# A nanobody against 3-hydroxyacyl-ACP dehydratase

The binder covers a patch of helices and loops on 3-hydroxyacyl-ACP dehydratase from a Bacteroidota bacterium, where nonpolar side chains lie among histidines and a few charged residues.

Target sequence: MKRISNPKINNEKMLIKGFYKIQKIRSHDSRISASIRLNPDHEVYKGHFPGQPVVPGVIQLQIVKEILEESLGQELHMGKVSSAKYLKIITPEKSGKLQITIDYQKTDEDAYKVNAIIGSGETIFTKVKMILK

Starting nanobody (VHH): QVQLQESGGGLVQPGGSLRLSCAASGSSFIPLIMGWYRQVPGKERELVATIDIFGDTTFADSARGRFTISRGNAKNTVYLQMNNLKPEDTAVYYCWSLLLNGRLYDTWGQGTQVTVSS

Modelled complex:
């Protein structure tokens, strides 16, 4: 296990620690349902954006990856993002609890085709289609 | 740690153009987002534009249509092309990056002055 080049060991060490916490994960077949809580006091919001905290789109993709890694017990790397639709802005103050649904399928090339939805109640914030390897 | 170095600022006449550059240097980091903020003395820093590692951009309304943002081939460099500059674009422009280096954090460059005056 390398100190720097092997961040995948025990996903909790490589989760964006302090940005969010996973409250619940359930997995059935190839569908994962997770609930998370955002940390509204994370230092990133000072810069993204001053006076108007917004969860960056790329961090939303990273969170989906980390949840899948946690459920599979397996390190993954981002491949291509086929589609990312950021339908509504996620603010940690107003949308501190999120529900994430991940549907995945292992491909012939040792990769995962991932469809994910990030929402809260009836609101859908983000829909993602990406490859994780 | 990771350092951001801006260049390309200066004095330009109204209607002119400038291209700002910012290079991130250091070891073992991934610049997930790079971007530009600006600050007029006595006011808070405000967003100008950002671009993430997948090429998705965000622009402030004041910049949309006049400015473009891009990343270099290695993704550790960001460029802001500023066209049709106006006196109200005068500010210190700061490079900003959201980084993954064992943890998630952001950092700022030292700033480069842009002055639009006849």
């Amino acid at each position: 296990m390398k100190r720097i080049s092997n961040p995948k060991i025990n996903n909790e060490k490589m989760l964006i620690k302090g940005f969010y916490k996973i409250q619940k994960i359930r997995s059935h077949d190839s569908r994962i349902s997770a609930s998370i809580r955002l940390n509204p006091d994370h230092e990133v919001y000072k810069g993204h954006f001053p006076g108007q905290p917004v969860v960056p789109g790329v961090i939303q993709l990273q969170i989906v990856k980390e949840i899948l890694e946690e459920s599979l017990g397996q390190e993954l790397h981002m491949g291509k993002v086929s589609s990312a639709k950021y339908l509504k802005i996620i603010t940690p103050e107003k949308s501190g609890k999120l529900q994430i649904t991940i549907d995945y399928q292992k491909t012939d090339e040792d990769a995962y085709k991932v469809n994910a939805i990030i929402g809260s109640g009836e609101t859908i914030f983000t829909k993602v289609k990406m490859i994780l390897k | 740690q990771v350092q951001l170095q801006e260049s390309g600022g200066g004095l330009v006449q109204p209607g002119g153009s400038l291209r700002l550059s910012c290079a991130a240097s250091g070891s073992s980091f991934i610049p997930l987002i790079m971007g530009w903020y600006r600050q007029v003395p006595g006011k808070e820093r405000e967003l100008v534009a950002t671009i993430d590692i997948f090429g998705d951009t965000t622009f402030a309304d004041s910049a949309r249509g006049r400015f473009t943002i891009s990343r270099g081939n290695a993704k550790n460099t960001v460029y802001l092309q500023m066209n049709n500059l106006k006196p109200e674009d005068t500010a210190v422009y700061y490079c900003w990056s959201l980084l993954l280096n064992g943890r998630l954090y952001d950092t700022w460059g030292q700033g480069t002055q842009v002055t639009v005056s006849s």

Numbering runs sequentially along each chain and follows no antibody scheme. At the start, the binder's CDR1 and CDR2 gather around target Val58, its framework lies against target Gly47, Phe49 and Pro50, and its CDR3 reaches across target Val44 to Ile16 and Phe19. All structures and binding changes here are computed predictions, not measurements.

## CDR3 and the surface around target Val44

The substitution L98I is predicted to make the nanobody bind better than the starting design. In CDR3, Leu98 rests against target Val44, Pro56 and Ile59, whereas Ile98 keeps Val44 and trades the other two for His48. The side chains are equal in size, so the benefit probably comes from branching nearer the backbone. This mutant becomes the running best.

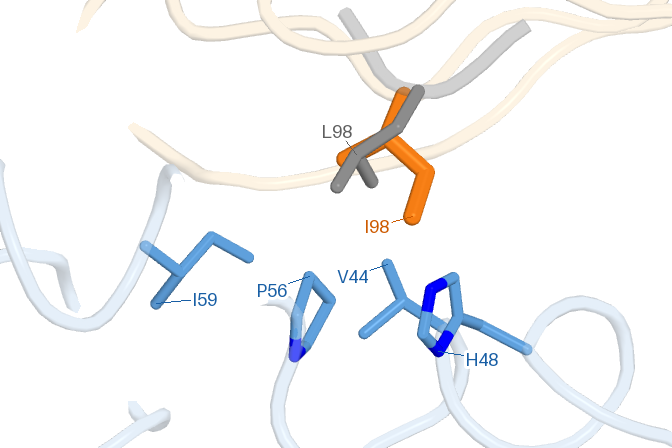
L98I, with the old side chain in gray, the new one in orange, and target Val44, His48, Pro56 and Ile59 in blue. These views use one predicted model apiece and draw its polar contacts as dashes; the text goes by what most predictions agree on, which may be fewer bonds.

The mutant I30T/L32M/G102R/R103S brings a gain in predicted affinity. In CDR1, position 30 makes no lasting contact either way, while Met32 keeps target Val58 and adds Ile59. In CDR3, Arg102 replaces glycine's glancing contacts with a backbone-to-backbone hydrogen bond to target Lys17. Ser103, like the arginine before it, only grazes the target, and binder Leu104 loses target His42. No substitution can be credited alone, and all four carry forward.

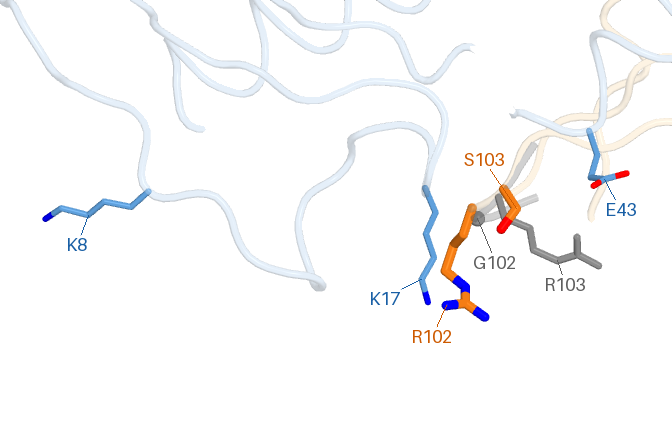
G102R and R103S, with target Lys8, Lys17 and Glu43.

Versus the running best, W96Y/I98Y/L100V/R102Y is predicted to be a far weaker binder. The original CDR3 residues meet target Gly47, His48, Val44, Gln62 and Lys17, but the mutant cannot be placed reliably, so its contacts are unknown. Crowding by tyrosine at binder position 98 is one possible cause. The set is dropped.

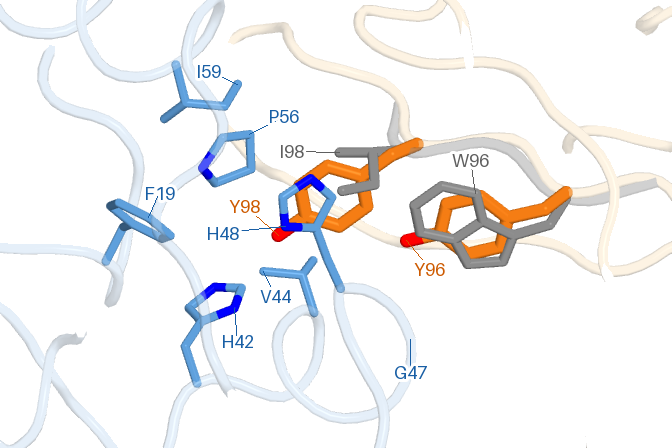
I98Y and W96Y laid onto the earlier design's pose, with target residues including Val44, Gly47, His48 and Pro56.

With S103T/L104I, the modelled binder grips the target far worse. Binder Leu104 sits against target Phe19, Val44 and Ile59, while Ile104 meets only His42 and Ile59. Binder Thr103 has no stable contact, and Arg102 loses its bond to target Lys17. Two neighbouring β-branched residues may seat CDR3 differently, and neither is kept.

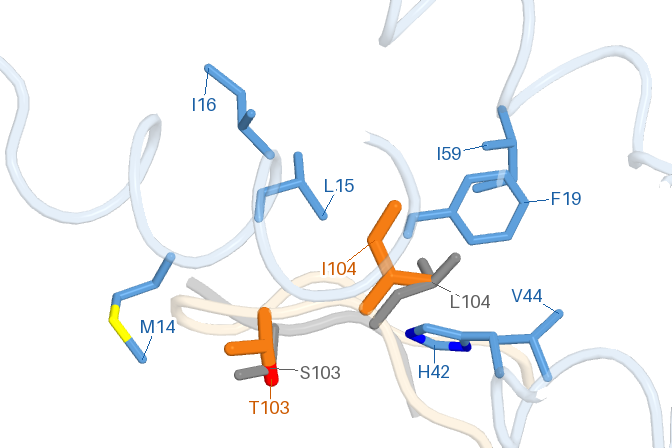
L104I and S103T, with target residues including Ile16, Phe19, His42, Val44 and Ile59.

Set against the running best, D56S/D106N comes out better in predicted binding. CDR2 position 56 gives up only a faint touch on target Tyr86. In CDR3, Asp106 skims target Val44 and Gly47, whereas Asn106 lies against Val44 and hydrogen-bonds to the backbone of Glu43 and Val44, plausibly because an amide can donate to carbonyls. Binder Ser103 also settles against target Lys17, bonding to its backbone and to target His42. Both substitutions join the running best.

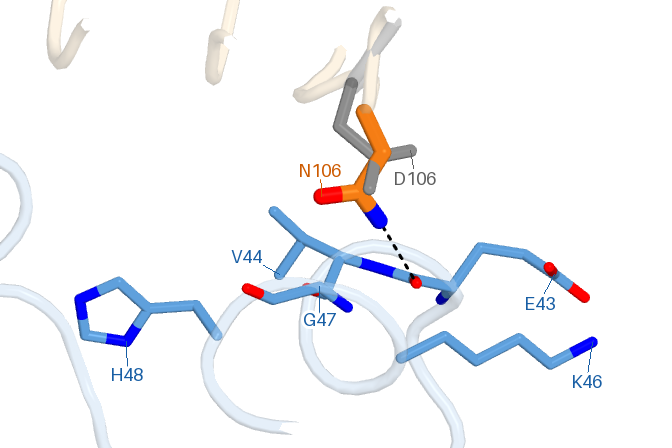
D106N, with target Glu43, Val44, Lys46, Gly47 and His48.

As a variant of the running best, L104H is expected to be a much weaker binder. Binder Leu104 nestles among target Ile16, Phe19, Val44 and Ile59, and histidine holds none of them, probably being too polar for this pocket. The pose shifts, bringing binder Tyr105 onto target His42 and Val44, while binder Met32, Ile53 and Arg102 all lose contacts. Leucine stays.

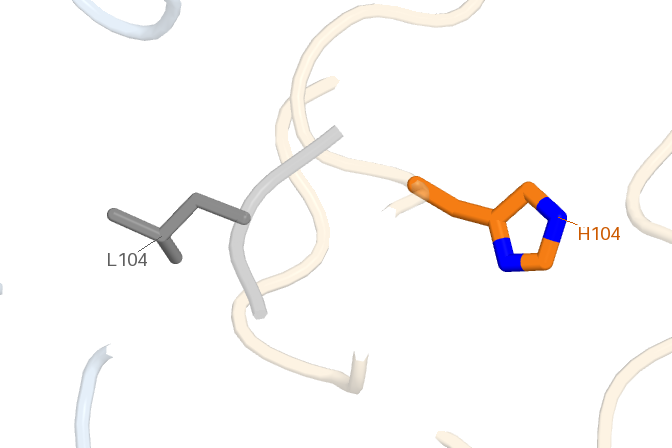
L104H, with the old binder laid onto the new pose and no target residue drawn.

The reversion N106D makes the nanobody bind far worse in the prediction. Binder Asp106 merely brushes target Gly47, the backbone bonds to target Glu43 and Val44 disappear, and binder Ser103 loses its hydrogen bonds too. Binder Leu100 also leaves target Ile16. Because binder Ser56 is still present, this isolates the value of Asn106, which is retained: a charged carboxylate presumably cannot replace its hydrogen-bond donor.

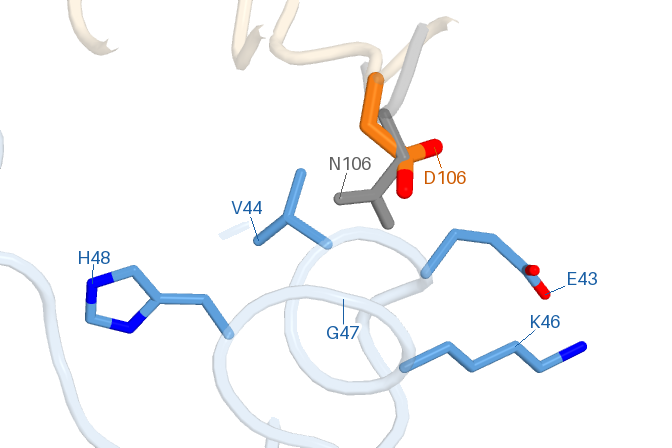
N106D, with target Glu43, Val44, Lys46, Gly47 and His48.

## The nonpolar surface around target Val58 and Ile59

F54Y/L100V shows a loss of predicted affinity. In CDR2, Tyr54 keeps the same partners as phenylalanine: target Val58, Leu61, Met78 and Val81. Binder Val100, apparently too short, loses leucine's contacts with target Ile16 and Gln62. Elsewhere, binder Ile53 leaves target Val58 and binder Leu104 gains target His42. Either the lost reach or a hydroxyl in nonpolar surroundings could be responsible, and both substitutions are discarded.

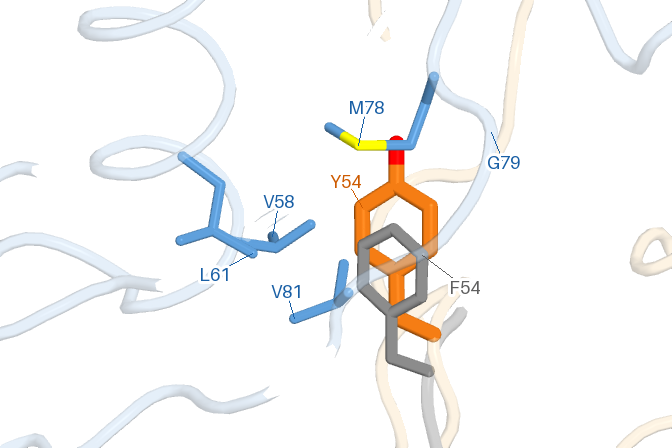
F54Y, with target Val58, Leu61, Met78, Gly79 and Val81.

Compared with the running best, L104W is predicted to be the weaker binder. Tryptophan keeps target Ile16 and Ile59 but exchanges Phe19 and Val44 for Val58 and Gln62, suggesting that it is too bulky to sit where leucine does. Binder Asn106 gains a bond to the backbone of target Gly47, but binder Met32, Ile53 and Leu100 each lose packing. The running best stands.

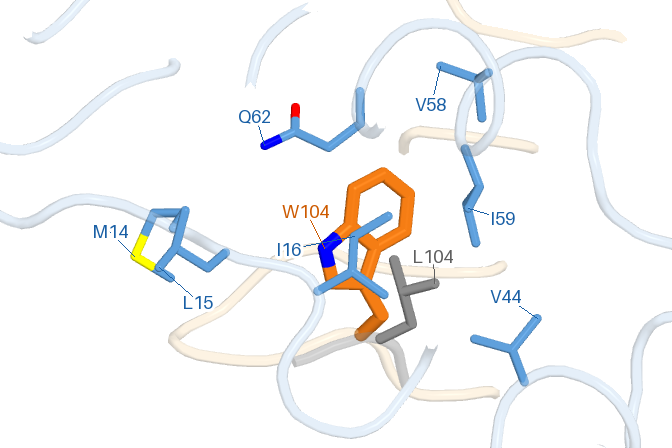
L104W, with target residues including Ile16, Val44, Val58, Ile59 and Gln62.

With M32L/F54V/T57M/S103R, the binder's computed grip is worse. Its Val54 reaches only target Val81 of the patch that phenylalanine covers, and its Leu32 loses target Ile59. CDR2 position 57 has no regular partner before or after. Binder Arg103 gives up serine's bonds to target Lys17 and His42, and binder Arg102 and Ile53 lose their contacts as well. The cost may be spread across all three loops, and nothing carries forward.

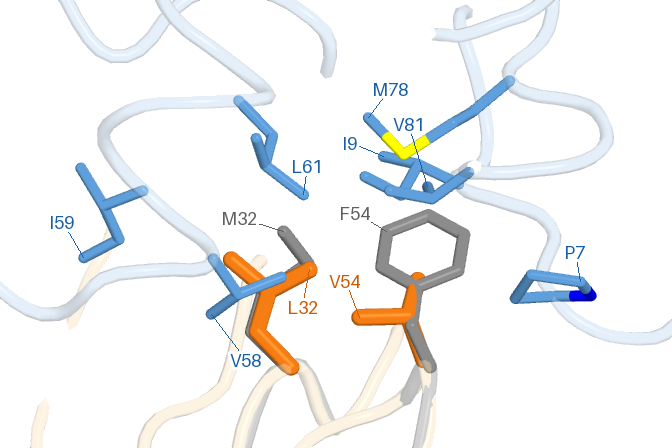
F54V and M32L, with the old binder laid onto the new pose, near target Val58, Ile59, Leu61, Met78 and Val81.

Against the running best, M32V/L104Y comes out far worse in modelled binding. Binder Val32 keeps target Val58 but not Ile59, and binder Tyr104 has no settled contact in leucine's pocket or elsewhere. The pose moves: binder Asn106 gains a bond to target Gly47, but the bonds to the target Lys17 backbone break. A large ring with a polar tip probably fits the pocket poorly, though valine may share the blame. Neither is adopted.

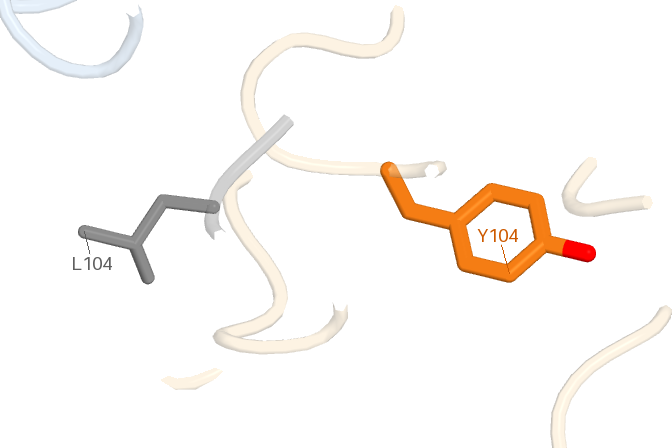
L104Y, with the old binder laid onto the new pose and no target residue drawn.

As a variant of the running best, I33E/D52P/F54Y/L100R is a weaker binder by prediction. In CDR1, Ile33 lies against target Pro56 and Val58, which Glu33 hardly reaches, as might be expected of a charge facing nonpolar groups. Binder Tyr54 keeps only target Met78 and Val81, while binder Pro52 and Arg100 retain their predecessors' partners. Binder Ile98 gains target Pro56, and binder Ile53 loses target Val58. The effects cannot be separated, and the mutant is set aside.

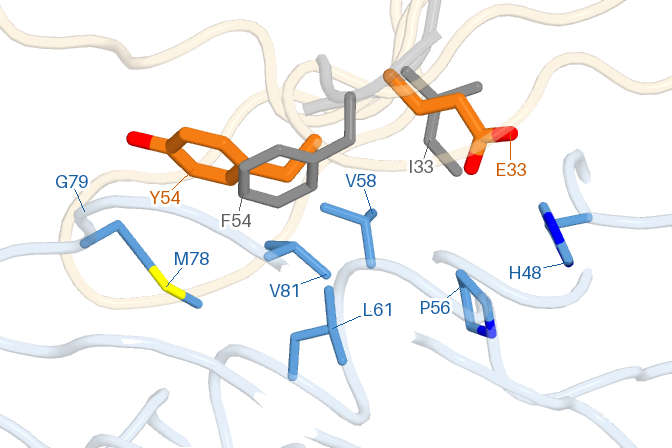
F54Y and I33E, with target residues including His48, Pro56, Val58, Met78 and Val81.

On its own, M32L is predicted to make the nanobody bind worse. Binder Met32 spans target Val58 and Ile59, whereas leucine touches only Val58. Methionine's longer, flexible chain appears to supply useful reach, and it stays.

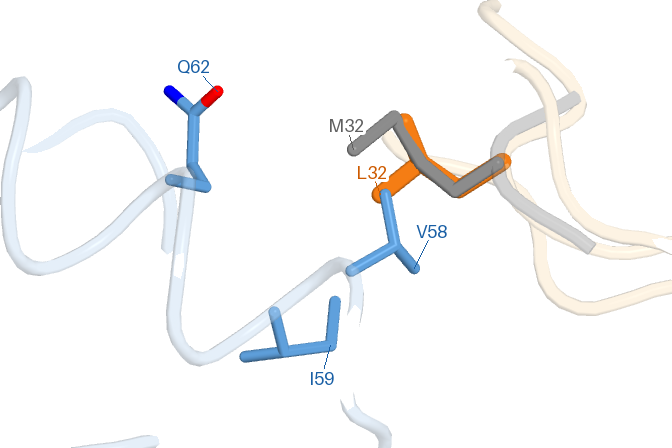
M32L, with target Val58, Ile59 and Gln62.

## The polar edge at target Lys17, His42 and Glu43

S103T leaves predicted affinity about level. Like serine, binder Thr103 rests on target Lys17 and hydrogen-bonds to its backbone and to target His42, so the shared hydroxyl seems to be what matters. This points toward L104I as the cause of the S103T/L104I loss, although that mutant has a different background. The running best keeps serine.

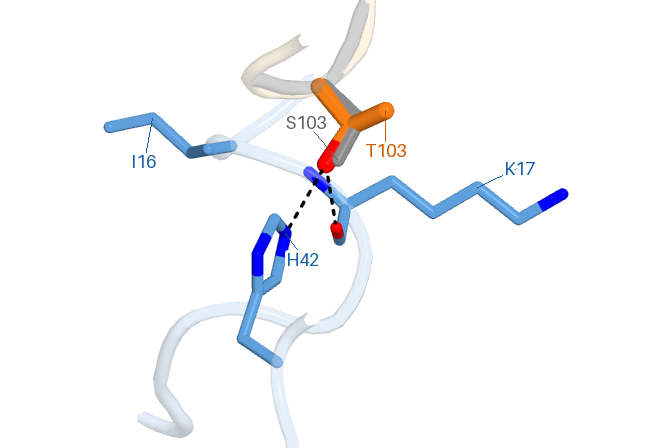
S103T, with target Ile16, Lys17 and His42.

Versus the running best, S103T/N106T is expected to be the weaker binder. Binder Thr106 still touches target Val44 but lacks asparagine's bonds to the target backbone. Binder Thr103 stays against target Lys17 without its hydrogen bonds, and binder Leu100 loses target Ile16. Since S103T alone is neutral, N106T is the likely cause, perhaps because its donor is on too short a side chain. The pair is not kept.

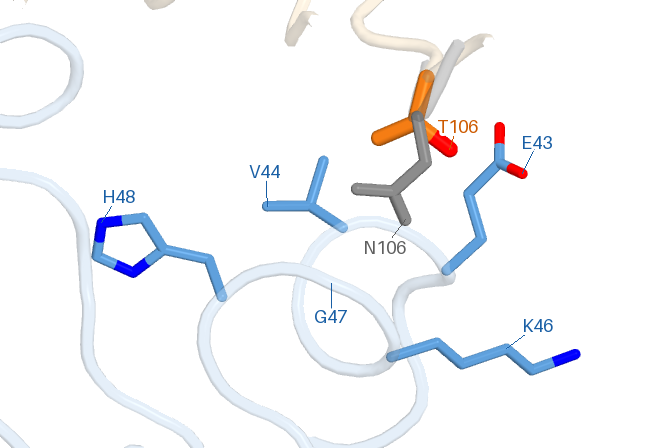
N106T, with target Glu43, Val44, Lys46, Gly47 and His48.

## The whole interface

The best design overall is I30T/L32M/D56S/L98I/G102R/R103S/D106N. It is predicted to bind far better than the start, and its interface is modelled with confidence.

Final sequence: QVQLQESGGGLVQPGGSLRLSCAASGSSFTPMIMGWYRQVPGKERELVATIDIFGSTTFADSARGRFTISRGNAKNTVYLQMNNLKPEDTAVYYCWSILLNRSLYNTWGQGTQVTVSS

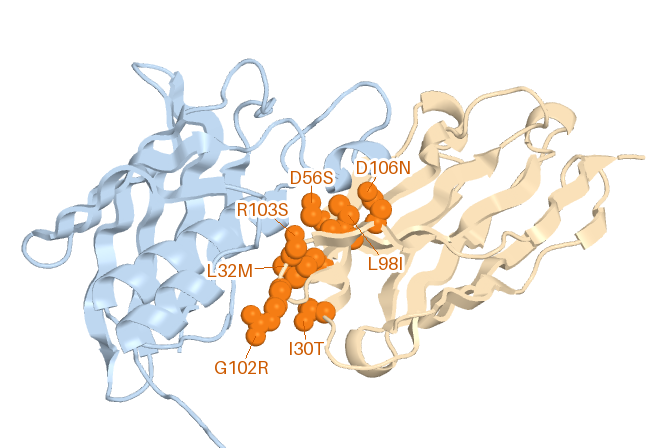
The final complex, with the target in pale blue, the binder in pale orange, and side chains that differ from the start as orange spheres.

The predictions favor a CDR3 that combines close nonpolar fit with hydrogen bonds to the target's backbone. Leucine suits binder position 104, among target Ile16, Phe19, Val44 and Ile59, and asparagine suits 106, bonding to target Glu43 and Val44. Binder position 98 does better with isoleucine than leucine, and 103 accepts either serine or threonine beside target Lys17 and His42.

Around target Val58, the predictions favor methionine at binder position 32. They also support keeping binder Ile33 and Phe54 there, and Leu100 against target Ile16, although that evidence comes only from combined substitutions. The framework contacts made by binder Tyr37 and Leu47 are untested.

On the same computed evidence, the binder should avoid aromatic rings and probably isoleucine at 104, aspartate or threonine at 106, and shorter branched side chains at 32.